# Side-chain replacements in a nanobody against GhoS

The target was the endoribonuclease GhoS from Erwiniaceae, and the binder was a nanobody (VHH). All structures and changes in binding were predicted by computation, and none was checked by experiment.

Target sequence: MVSSDIEQYVVTFRFKDEGLSDVLELNSALANGGFTTSLHDKEGHPHELGTNSFGIVSALNAEQIREQAINLGEIVLGEKPEVEVQRWEAFQQKSGN

Starting design: EVQLLESGGGEVQPGGSLRLSCAASGFTGKPIEMSWYRQAPGKQREWVSIITIGGLTWYAESVKGRFTISRDNAKNTLYLQMSSLRAEDTAVYYCARLELDVSGSGPPAHEYWGQGTLVTVKP

Predicted starting complex, target first:
Amino acid sequence: MVSSDIEQYVVTFRFKDEGLSDVLELNSALANGGFTTSLHDKEGHPHELGTNSFGIVSALNAEQIREQAINLGEIVLGEKPEVEVQRWEAFQQKSGN
Amino acid sequence: EVQLLESGGGEVQPGGSLRLSCAASGFTGKPIEMSWYRQAPGKQREWVSIITIGGLTWYAESVKGRFTISRDNAKNTLYLQMSSLRAEDTAVYYCARLELDVSGSGPPAHEYWGQGTLVTVKP
């Protein structure tokens, strides 16, 4: 009857001051916002996304995901971070799996 | 068992207002996103509005400024306040809830849907 276009994204944060406290607070805020530190490939295997990279499954488009990520990051960091958003498939190709 | 139950639909005159509710039960986690969709007879389903777990909201252009999405976390209920209703808003309205799957063996998220509530705006 009703369906939505669910996409998987990888969001990567870049900011100037990377103290341990900032990283831990960012991780906590993003986890509470539904972001994860891993995504699964086609075969069901989990892949860790690396430092400052997070996964999310959402009906939002990439621009809306970017706005969400910037908002959460600013709350924690006190300034707007630079954020890159990629579809999961593109991230996997770029990173070689 | 999990359930989403919409209510608040009905008949209204053009320019009128309605408030839709979507009560969630049986869920043990918090949703990543909750959304309203609608489907008019003979038309494709269209997205209406979304609210994220963090409280950011977005609206379809056709309803922006007239509809407001909100939620009450204590009651586990999603709302859609509709005002300045028009004939083209006539549709069955559905809520959807996206949750993380913590089982660890499947897709990272699952989407749940309600059965819908009918809104009719009289000509």
């Amino acid at each position: 009857m009703v369906s939505s276009d669910i996409e998987q994204y990888v969001v990567t944060f870049r900011f100037k001051d990377e103290g341990l406290s900032d990283v831990l607070e960012l991780n906590s805020a993003l986890a509470n916002g539904g972001f994860t530190t891993s995504l699964h490939d086609k075969e069901g295997h989990p892949h860790e996304l690396g430092t400052n990279s997070f996964g999310i499954v959402s009906a939002l488009n990439a621009e809306q995901i970017r706005e969400q990520a910037i908002n959460l990051g600013e709350i924690v960091l006190g300034e707007k971070p630079e954020v890159e958003v990629q579809r999961w498939e593109a991230f996997q190709q770029k990173s070689g799996n | 068992e999990v359930q989403l139950l919409e209510s608040g639909g009905g008949e209204v005159q053009p320019g009128g207002s309605l408030r839709l509710s979507c009560a969630a039960s049986g869920f043990t986690g918090k949703p990543i996103e909750m959304s309203w969709y609608r489907q008019a007879p003979g038309k494709q389903r269209e997205w209406v509005s979304i609210i994220t777990i963090g409280g950011l909201t977005w609206y379809a252009e056709s309803v922006k400024g007239r509809f407001t999405i909100s939620r009450d976390n204590a009651k586990n209920t999603l709302y859609l306040q509709m005002s300045s209703l028009r004939a083209e808003d006539t549709a069955v309205y559905y809520c959807a809830r996206l949750e993380l799957d913590v089982s660890g063996s499947g897709p990272p998220a699952h989407e749940y849907w309600g059965q819908g509530t009918l809104v009719t705006v009289k000509p």

Residues are numbered sequentially along each chain, without an antibody numbering scheme. In the starting design, Glu33 of CDR1 hydrogen-bonded to target Ser58 and the backbone of Ala59. In CDR2, Ile50 and Trp58 lay against target Leu60, and Ile53 against target Gly33. Binder Thr52, Leu56 and Trp58 lined the target helix carrying Gln64, Gln68 and Asn71.

From CDR3, Pro108 and Ala109 covered target Val57, while Leu98 and Glu111 met target Ile6. Framework residues Arg45 and Trp113 touched target Val2. Each candidate was made from the best design so far, and its replacements were kept only where stated.

1. The G106A variant was predicted to bind about as well as the starting design. In CDR3, Gly106 had grazed target His40, and alanine just reached target Asp41 instead. Neither made a substantial contact, so the added methyl group probably had little to contribute.

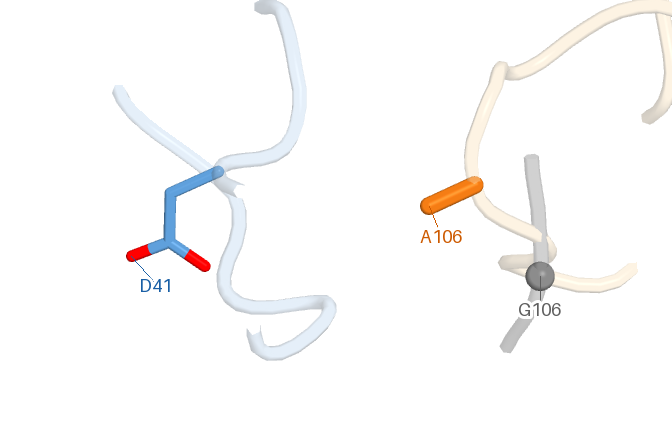
G106A near target Asp41, with the old binder laid onto the new pose; close-ups show the old side chain in gray, the new in orange and target residues in blue. The close-ups each come from a single predicted structure, whose polar contacts are dashed; the text follows the consensus of the predictions, so the two can differ.

2. With I53V, L98M and L100F together, predicted affinity came out behind the starting design. Binder Ile53 had rested on target Gly33 and binder Leu98 on target Ile6 and Ser58, while Leu100 of CDR3 had no steady partner. The candidate could not be placed reliably on the target, and no single replacement could be blamed.

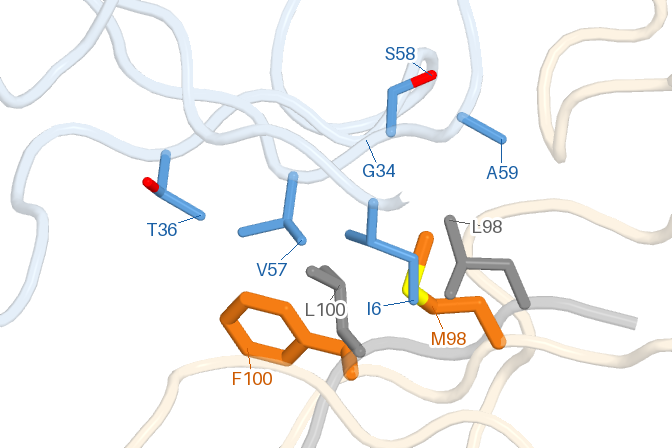
L98M and L100F with target Ile6, Gly34, Thr36, Val57, Ser58 and Ala59.

3. The I53N variant was set against the starting design, and its computed binding was indistinguishable. In CDR2, asparagine traded packing against target Gly33 for a hydrogen bond to the backbone of target Asn32, and binder Leu98 lost touch with target Ile6. The polar contact apparently made up for the lost packing, but no more.

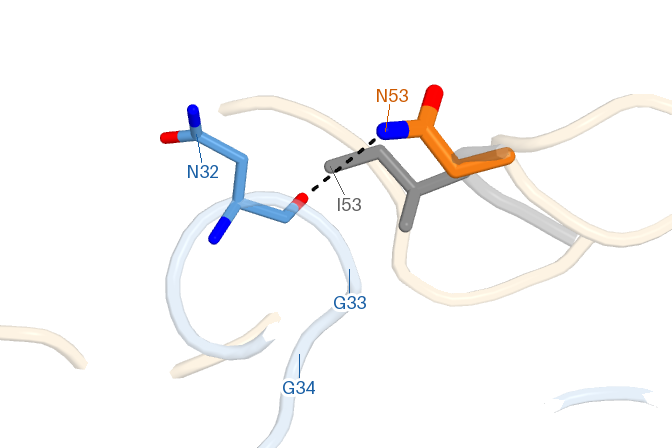
I53N beside target Asn32, Gly33 and Gly34.

4. L98M alone was expected to give binding on par with the starting design. Methionine, flexible and similar to leucine in bulk, kept the contacts with target Ile6 and Ser58, although framework Trp113 left target Val2. This suggested that the second candidate had suffered from its other replacements or from the combination.

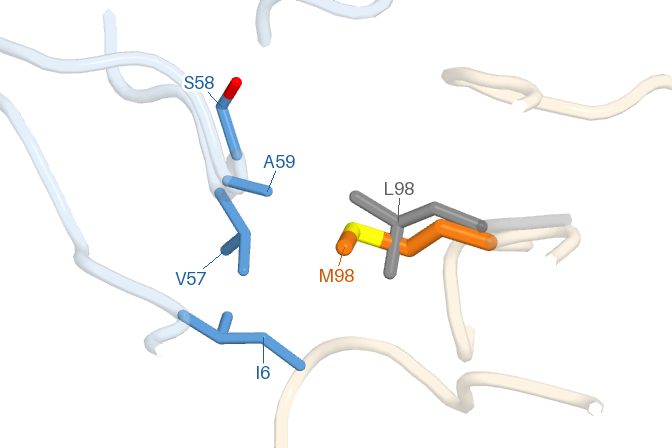
L98M among target Ile6, Val57, Ser58 and Ala59.

5. The predicted affinity of the P108Y variant came out ahead, making it the best design so far. In CDR3, proline had lain on target Val57, whereas tyrosine settled against target His40. An aromatic ring offers histidine a broad packing surface, and removing proline may also have let the loop adjust. The gain came despite the loss of the contact between binder Trp113 and target Val2.

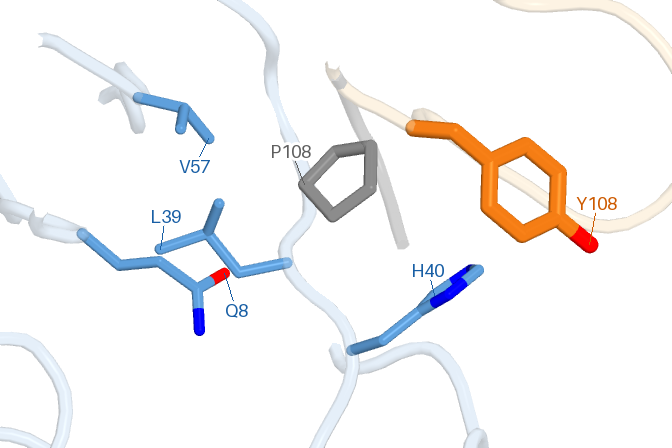
P108Y with target Gln8, Leu39, His40 and Val57.

6. A candidate combining I32W, T52N and W58K was compared with the P108Y design, and its modelled binding was far inferior. Binder Ile32 had only brushed the target, but Thr52 had hydrogen-bonded to target Gln68, and Trp58 had covered target Leu60, Gln64 and Glu67, hydrogen-bonding to the last. No reliable pose emerged. Disturbing both CDR2 contacts was a plausible cause, though the bulky tryptophan in CDR1 could also have contributed.

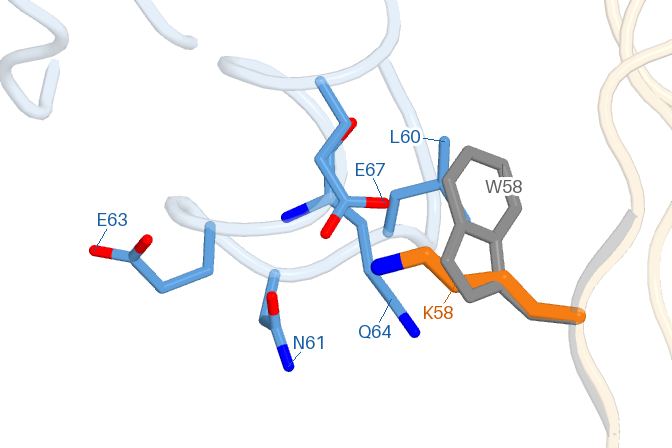
W58K near target Leu60, Gln64 and Glu67, with the variant laid onto the earlier design's pose.

7. The variant carrying L100D, S105A and G106E was predicted to bind more weakly than the best design so far. Binder Leu100 had leaned on target Thr36, while Ser105 and Gly106 had skimmed target His40. None of the new CDR3 residues held a steady contact, and hydrogen bonds from binder Lys30 and Trp58 disappeared. Two added carboxylates may have been unwelcome near target Asp41 and Glu43, but their effects were not separated.

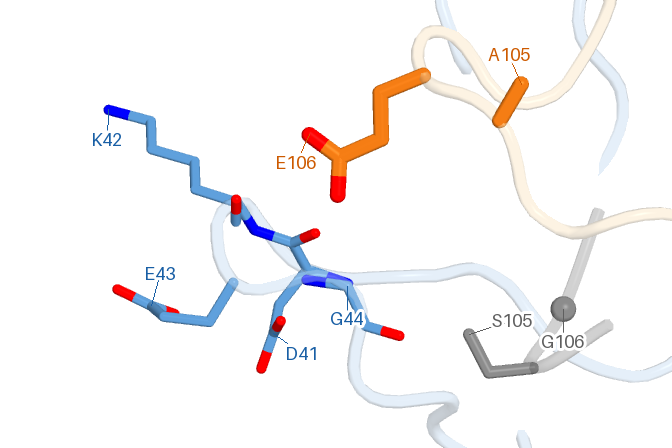
G106E and S105A near target Asp41, Lys42, Glu43 and Gly44, with the old binder laid onto the new pose.

8. For E111K, computed affinity came out ahead of the best design so far, and the replacement was kept alongside P108Y. In CDR3, glutamate had packed against target Ile6, while lysine only grazed target Ile6 and Ala59. Elsewhere, binder Glu33 gained contact with target Leu60, and the backbone of binder Pro107 hydrogen-bonded to target His40. With target Asp5 nearby, relief of charge repulsion was a reasonable explanation.

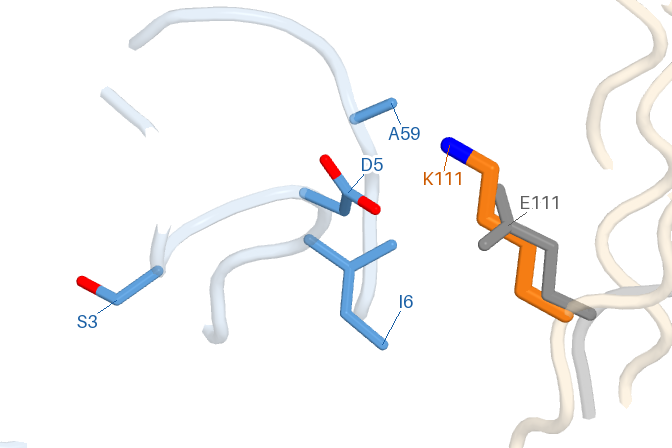
E111K with target Ser3, Asp5, Ile6 and Ala59.

9. The K111Y variant was set against this new best design, and its predicted binding was indistinguishable. Tyrosine restored packing against target Ile6 but gave up the positive charge. That a neutral residue served as well suggested that removing glutamate had mattered more than adding lysine. Lys111 stayed in the binder.

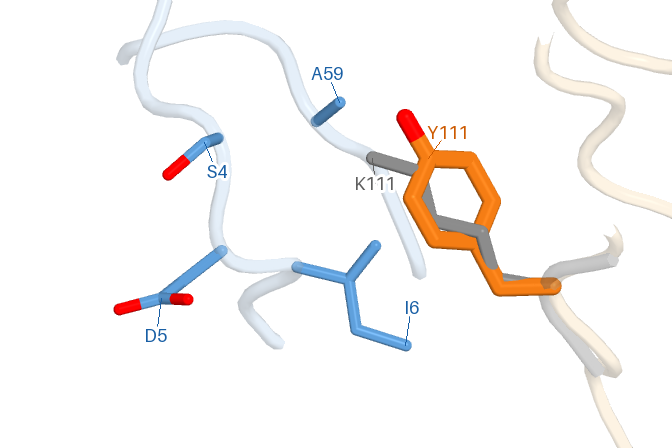
K111Y with target Ser4, Asp5, Ile6 and Ala59.

10. The I32Q variant was expected to bind far more weakly than the best design so far. By now Ile32 of CDR1 sat against target Gly34, which glutamine hardly reached. Binder Lys30, Glu33 and Leu100 each lost a contact, although Trp58 gained one with target Gln68. The spread of losses suggested that the branched, hydrophobic isoleucine helped position both CDR1 and CDR3.

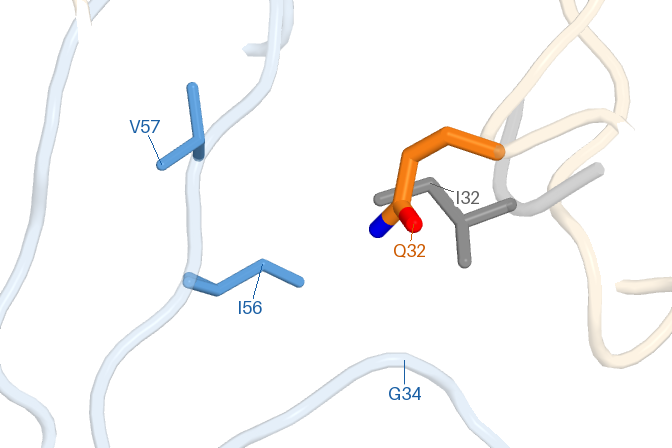
I32Q beside target Gly34, Ile56 and Val57.

11. The modelled affinity of the W58N variant came out far behind the best design so far. Tryptophan had spanned target Leu60, Gln64 and Glu67, and with asparagine no dependable pose was found. A short, polar side chain presumably could not cover the leucine and the neighbouring helix as the broad indole ring had.

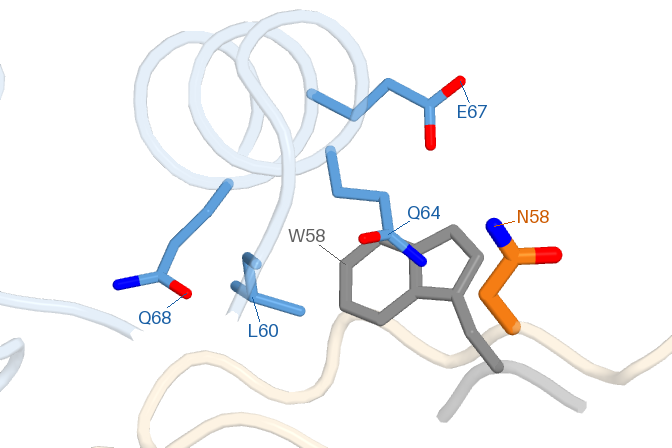
W58N with target Leu60, Gln64, Glu67 and Gln68.

12. The W58F variant was compared with the same design, and its computed binding was inferior. Phenylalanine still met target Leu60, Gln64 and Glu67, so the contacts alone did not explain the decline. The penalty was milder than with asparagine, consistent with an aromatic ring doing much of the work at this position.

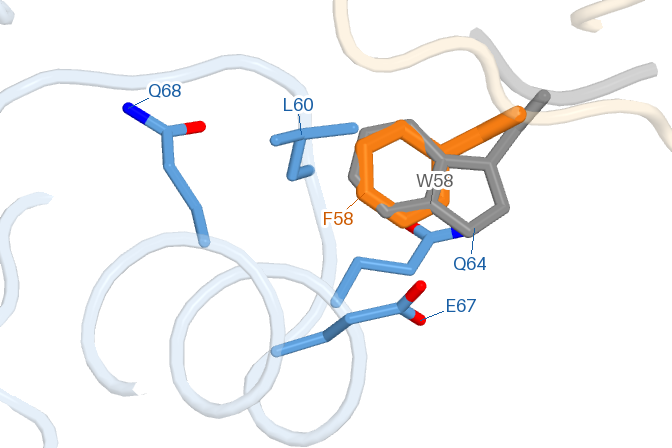
W58F with target Leu60, Gln64, Glu67 and Gln68.

13. The A109Y variant was predicted to bind on par with the best design so far. Tyrosine kept this CDR3 position against target Val57, but binder Glu33 lost contact with target Leu60, and binder Leu98 with target Ser58. The ring seemed to be accommodated at some cost to neighbouring packing.

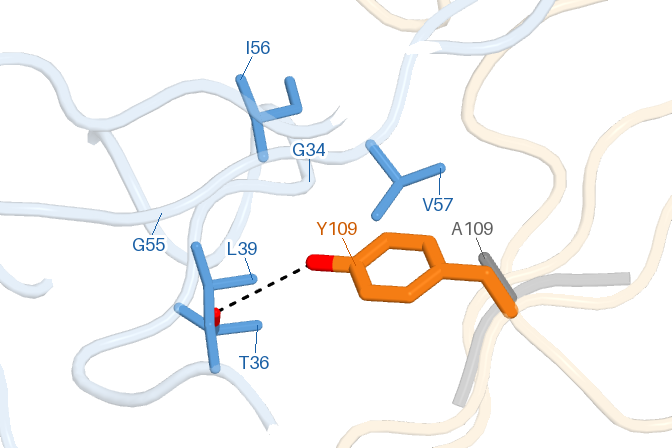
A109Y among target Gly34, Thr36, Leu39 and Val57.

14. With A109M, predicted affinity fell far behind the best design so far. Alanine had rested on target Val57, whereas the methionine candidate could not be positioned with confidence. Size alone was an unlikely cause, since the larger tyrosine had been tolerated. Shape may have mattered, but the contacts left the question open.

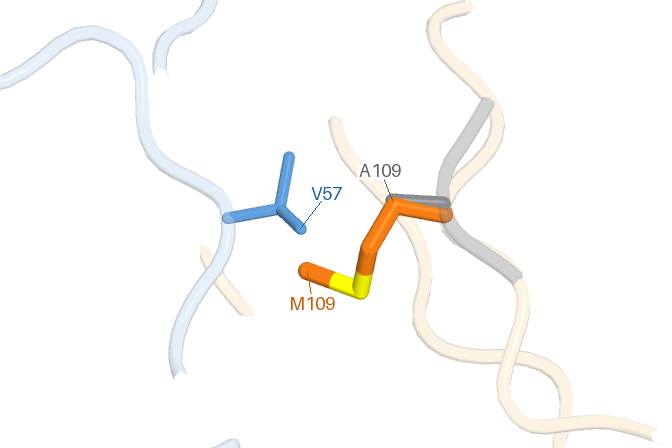
A109M beside target Val57.

15. The G106D variant was set against the best design so far, and its modelled binding was inferior. Glycine had only skimmed target Ser38 and His40. Aspartate pressed against target His40 and Pro46, but the backbone of binder Ser105 lost its hydrogen bond to that histidine. Since alanine had been tolerated here, and glutamate had featured in another unfavorable candidate, negative charge was a plausible culprit.

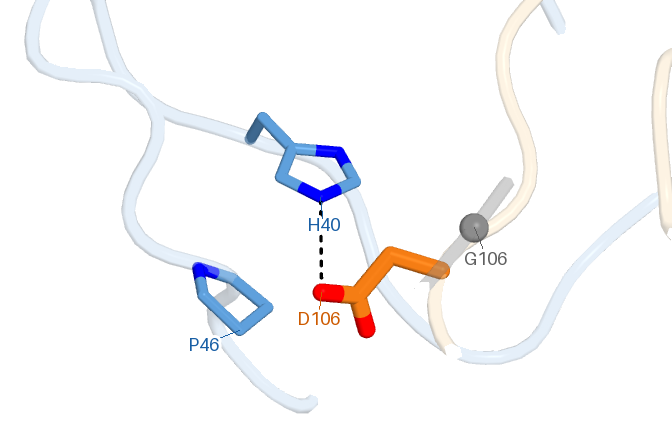
G106D with target His40 and Pro46.

16. The candidate combining G54S, S105A and A109Y was expected to bind more strongly than the best design so far, and all three replacements were kept. In CDR2, Ser54 lightly touched target Gln68 and Leu72, where glycine had no steady contact. Binder Ala105 preserved the backbone hydrogen bond to target His40, and Tyr109 lay on target Val57 while adding a hydrogen bond to target Thr36. Binder Glu33 and Leu98 lost the same packing as with A109Y alone. Because that replacement had been neutral by itself, the gain apparently needed at least one of its companions.

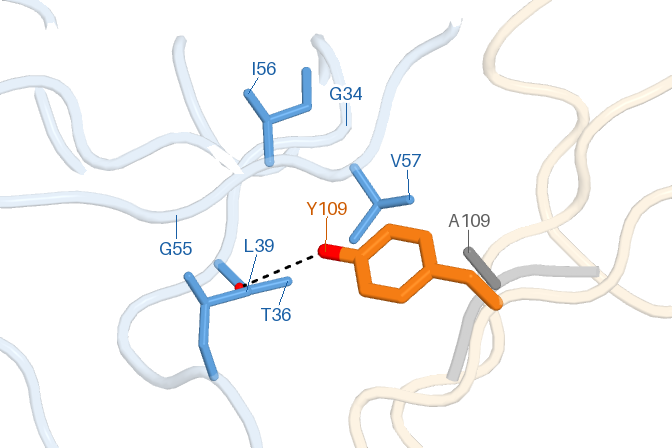
A109Y with target Gly34, Thr36, Leu39 and Val57.

17. The computed affinity of the E33L variant came out far behind this new best design. Glutamate had hydrogen-bonded to target Ser58 and the backbone of Ala59, and the leucine candidate had no reliable pose. A hydrocarbon side chain cannot make those bonds, so it probably left polar groups on the target without partners.

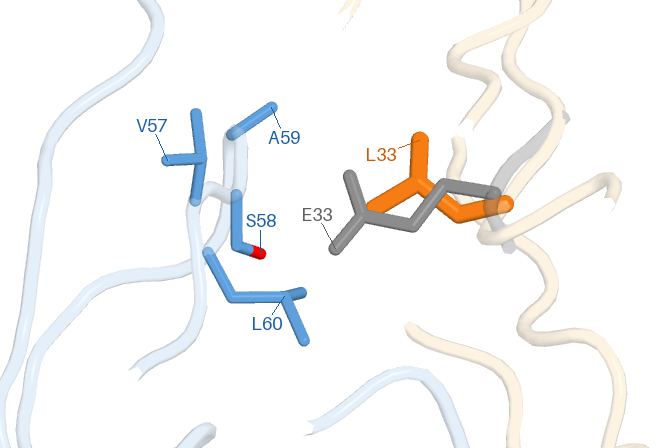
E33L near target Val57, Ser58, Ala59 and Leu60, with the variant laid onto the earlier design's pose.

18. The L98Y variant was compared with the best design so far, and its predicted binding was far inferior. Leucine by then only brushed target Val57 and Ser58. Tyrosine packed against that valine, and binder Pro107 gained contact with target His40, so the contacts did not account for the decline. As methionine had been tolerated earlier, a rigid ring may have crowded the base of CDR3.

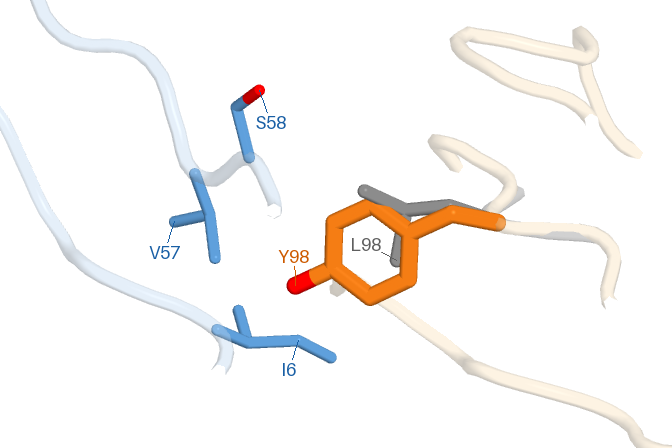
L98Y with target Ile6, Val57 and Ser58.

19. W58F, now made in the design carrying G54S, S105A and A109Y, was predicted to leave binding about the same. Phenylalanine again retained the contacts with target Leu60, Gln64 and Glu67. Binder Ile50 gained contact with target Ala59, while Tyr109 lost its hydrogen bond to target Thr36. The cost of the smaller ring thus seemed to depend on the surrounding sequence, and tryptophan was retained.

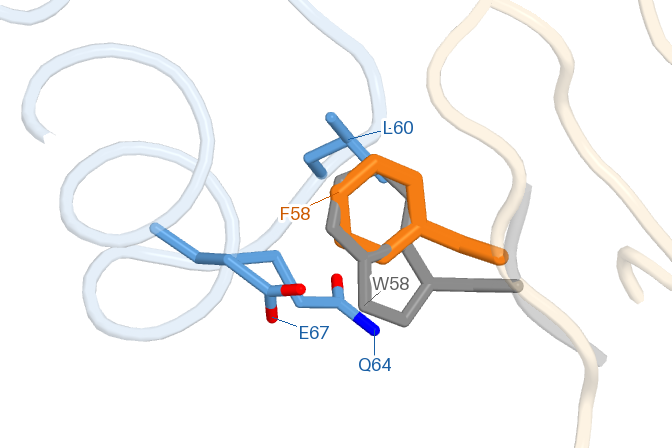
W58F with target Leu60, Gln64 and Glu67.

The best design overall was candidate 16, which carried G54S, S105A, P108Y, A109Y and E111K. Its predicted binding was far better than that of the start, and its interface was modelled with confidence. In that model, target Asp5 formed a salt bridge with binder Lys111 and a hydrogen bond with framework Tyr37.

Final design: EVQLLESGGGEVQPGGSLRLSCAASGFTGKPIEMSWYRQAPGKQREWVSIITISGLTWYAESVKGRFTISRDNAKNTLYLQMSSLRAEDTAVYYCARLELDVSGAGPYYHKYWGQGTLVTVKP

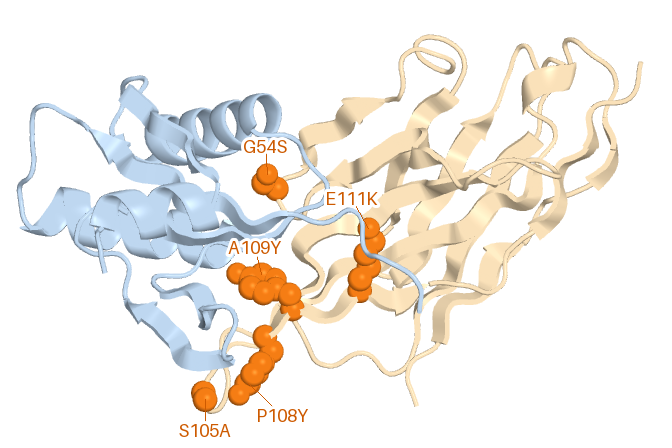
The whole final complex, with the target in pale blue, the binder in pale orange and side chains that differ from the start as orange spheres.

The predictions favored a binder anchored on target Ser58 to Leu60 and the adjoining helix. In CDR1, that meant hydrophobic Ile32 against target Gly34 and a hydrogen-bonding glutamate at position 33. In CDR2, it meant an aromatic ring at position 58, most dependably tryptophan, with Ile50, Thr52 and Leu56 supplying the surrounding contacts.

In CDR3, the predictions favored tyrosine at 108 against target His40, backbone hydrogen bonds from 105 and 107 to the same histidine, and lysine or tyrosine at 111 near target Asp5. Tyrosine at 109 was favored only in the company of binder Ser54 and Ala105, while position 98 accepted leucine or methionine. The binder residues they argued against were acidic side chains at 106 and 111, glutamine at 32, leucine at 33, asparagine at 58, tyrosine at 98 and methionine at 109.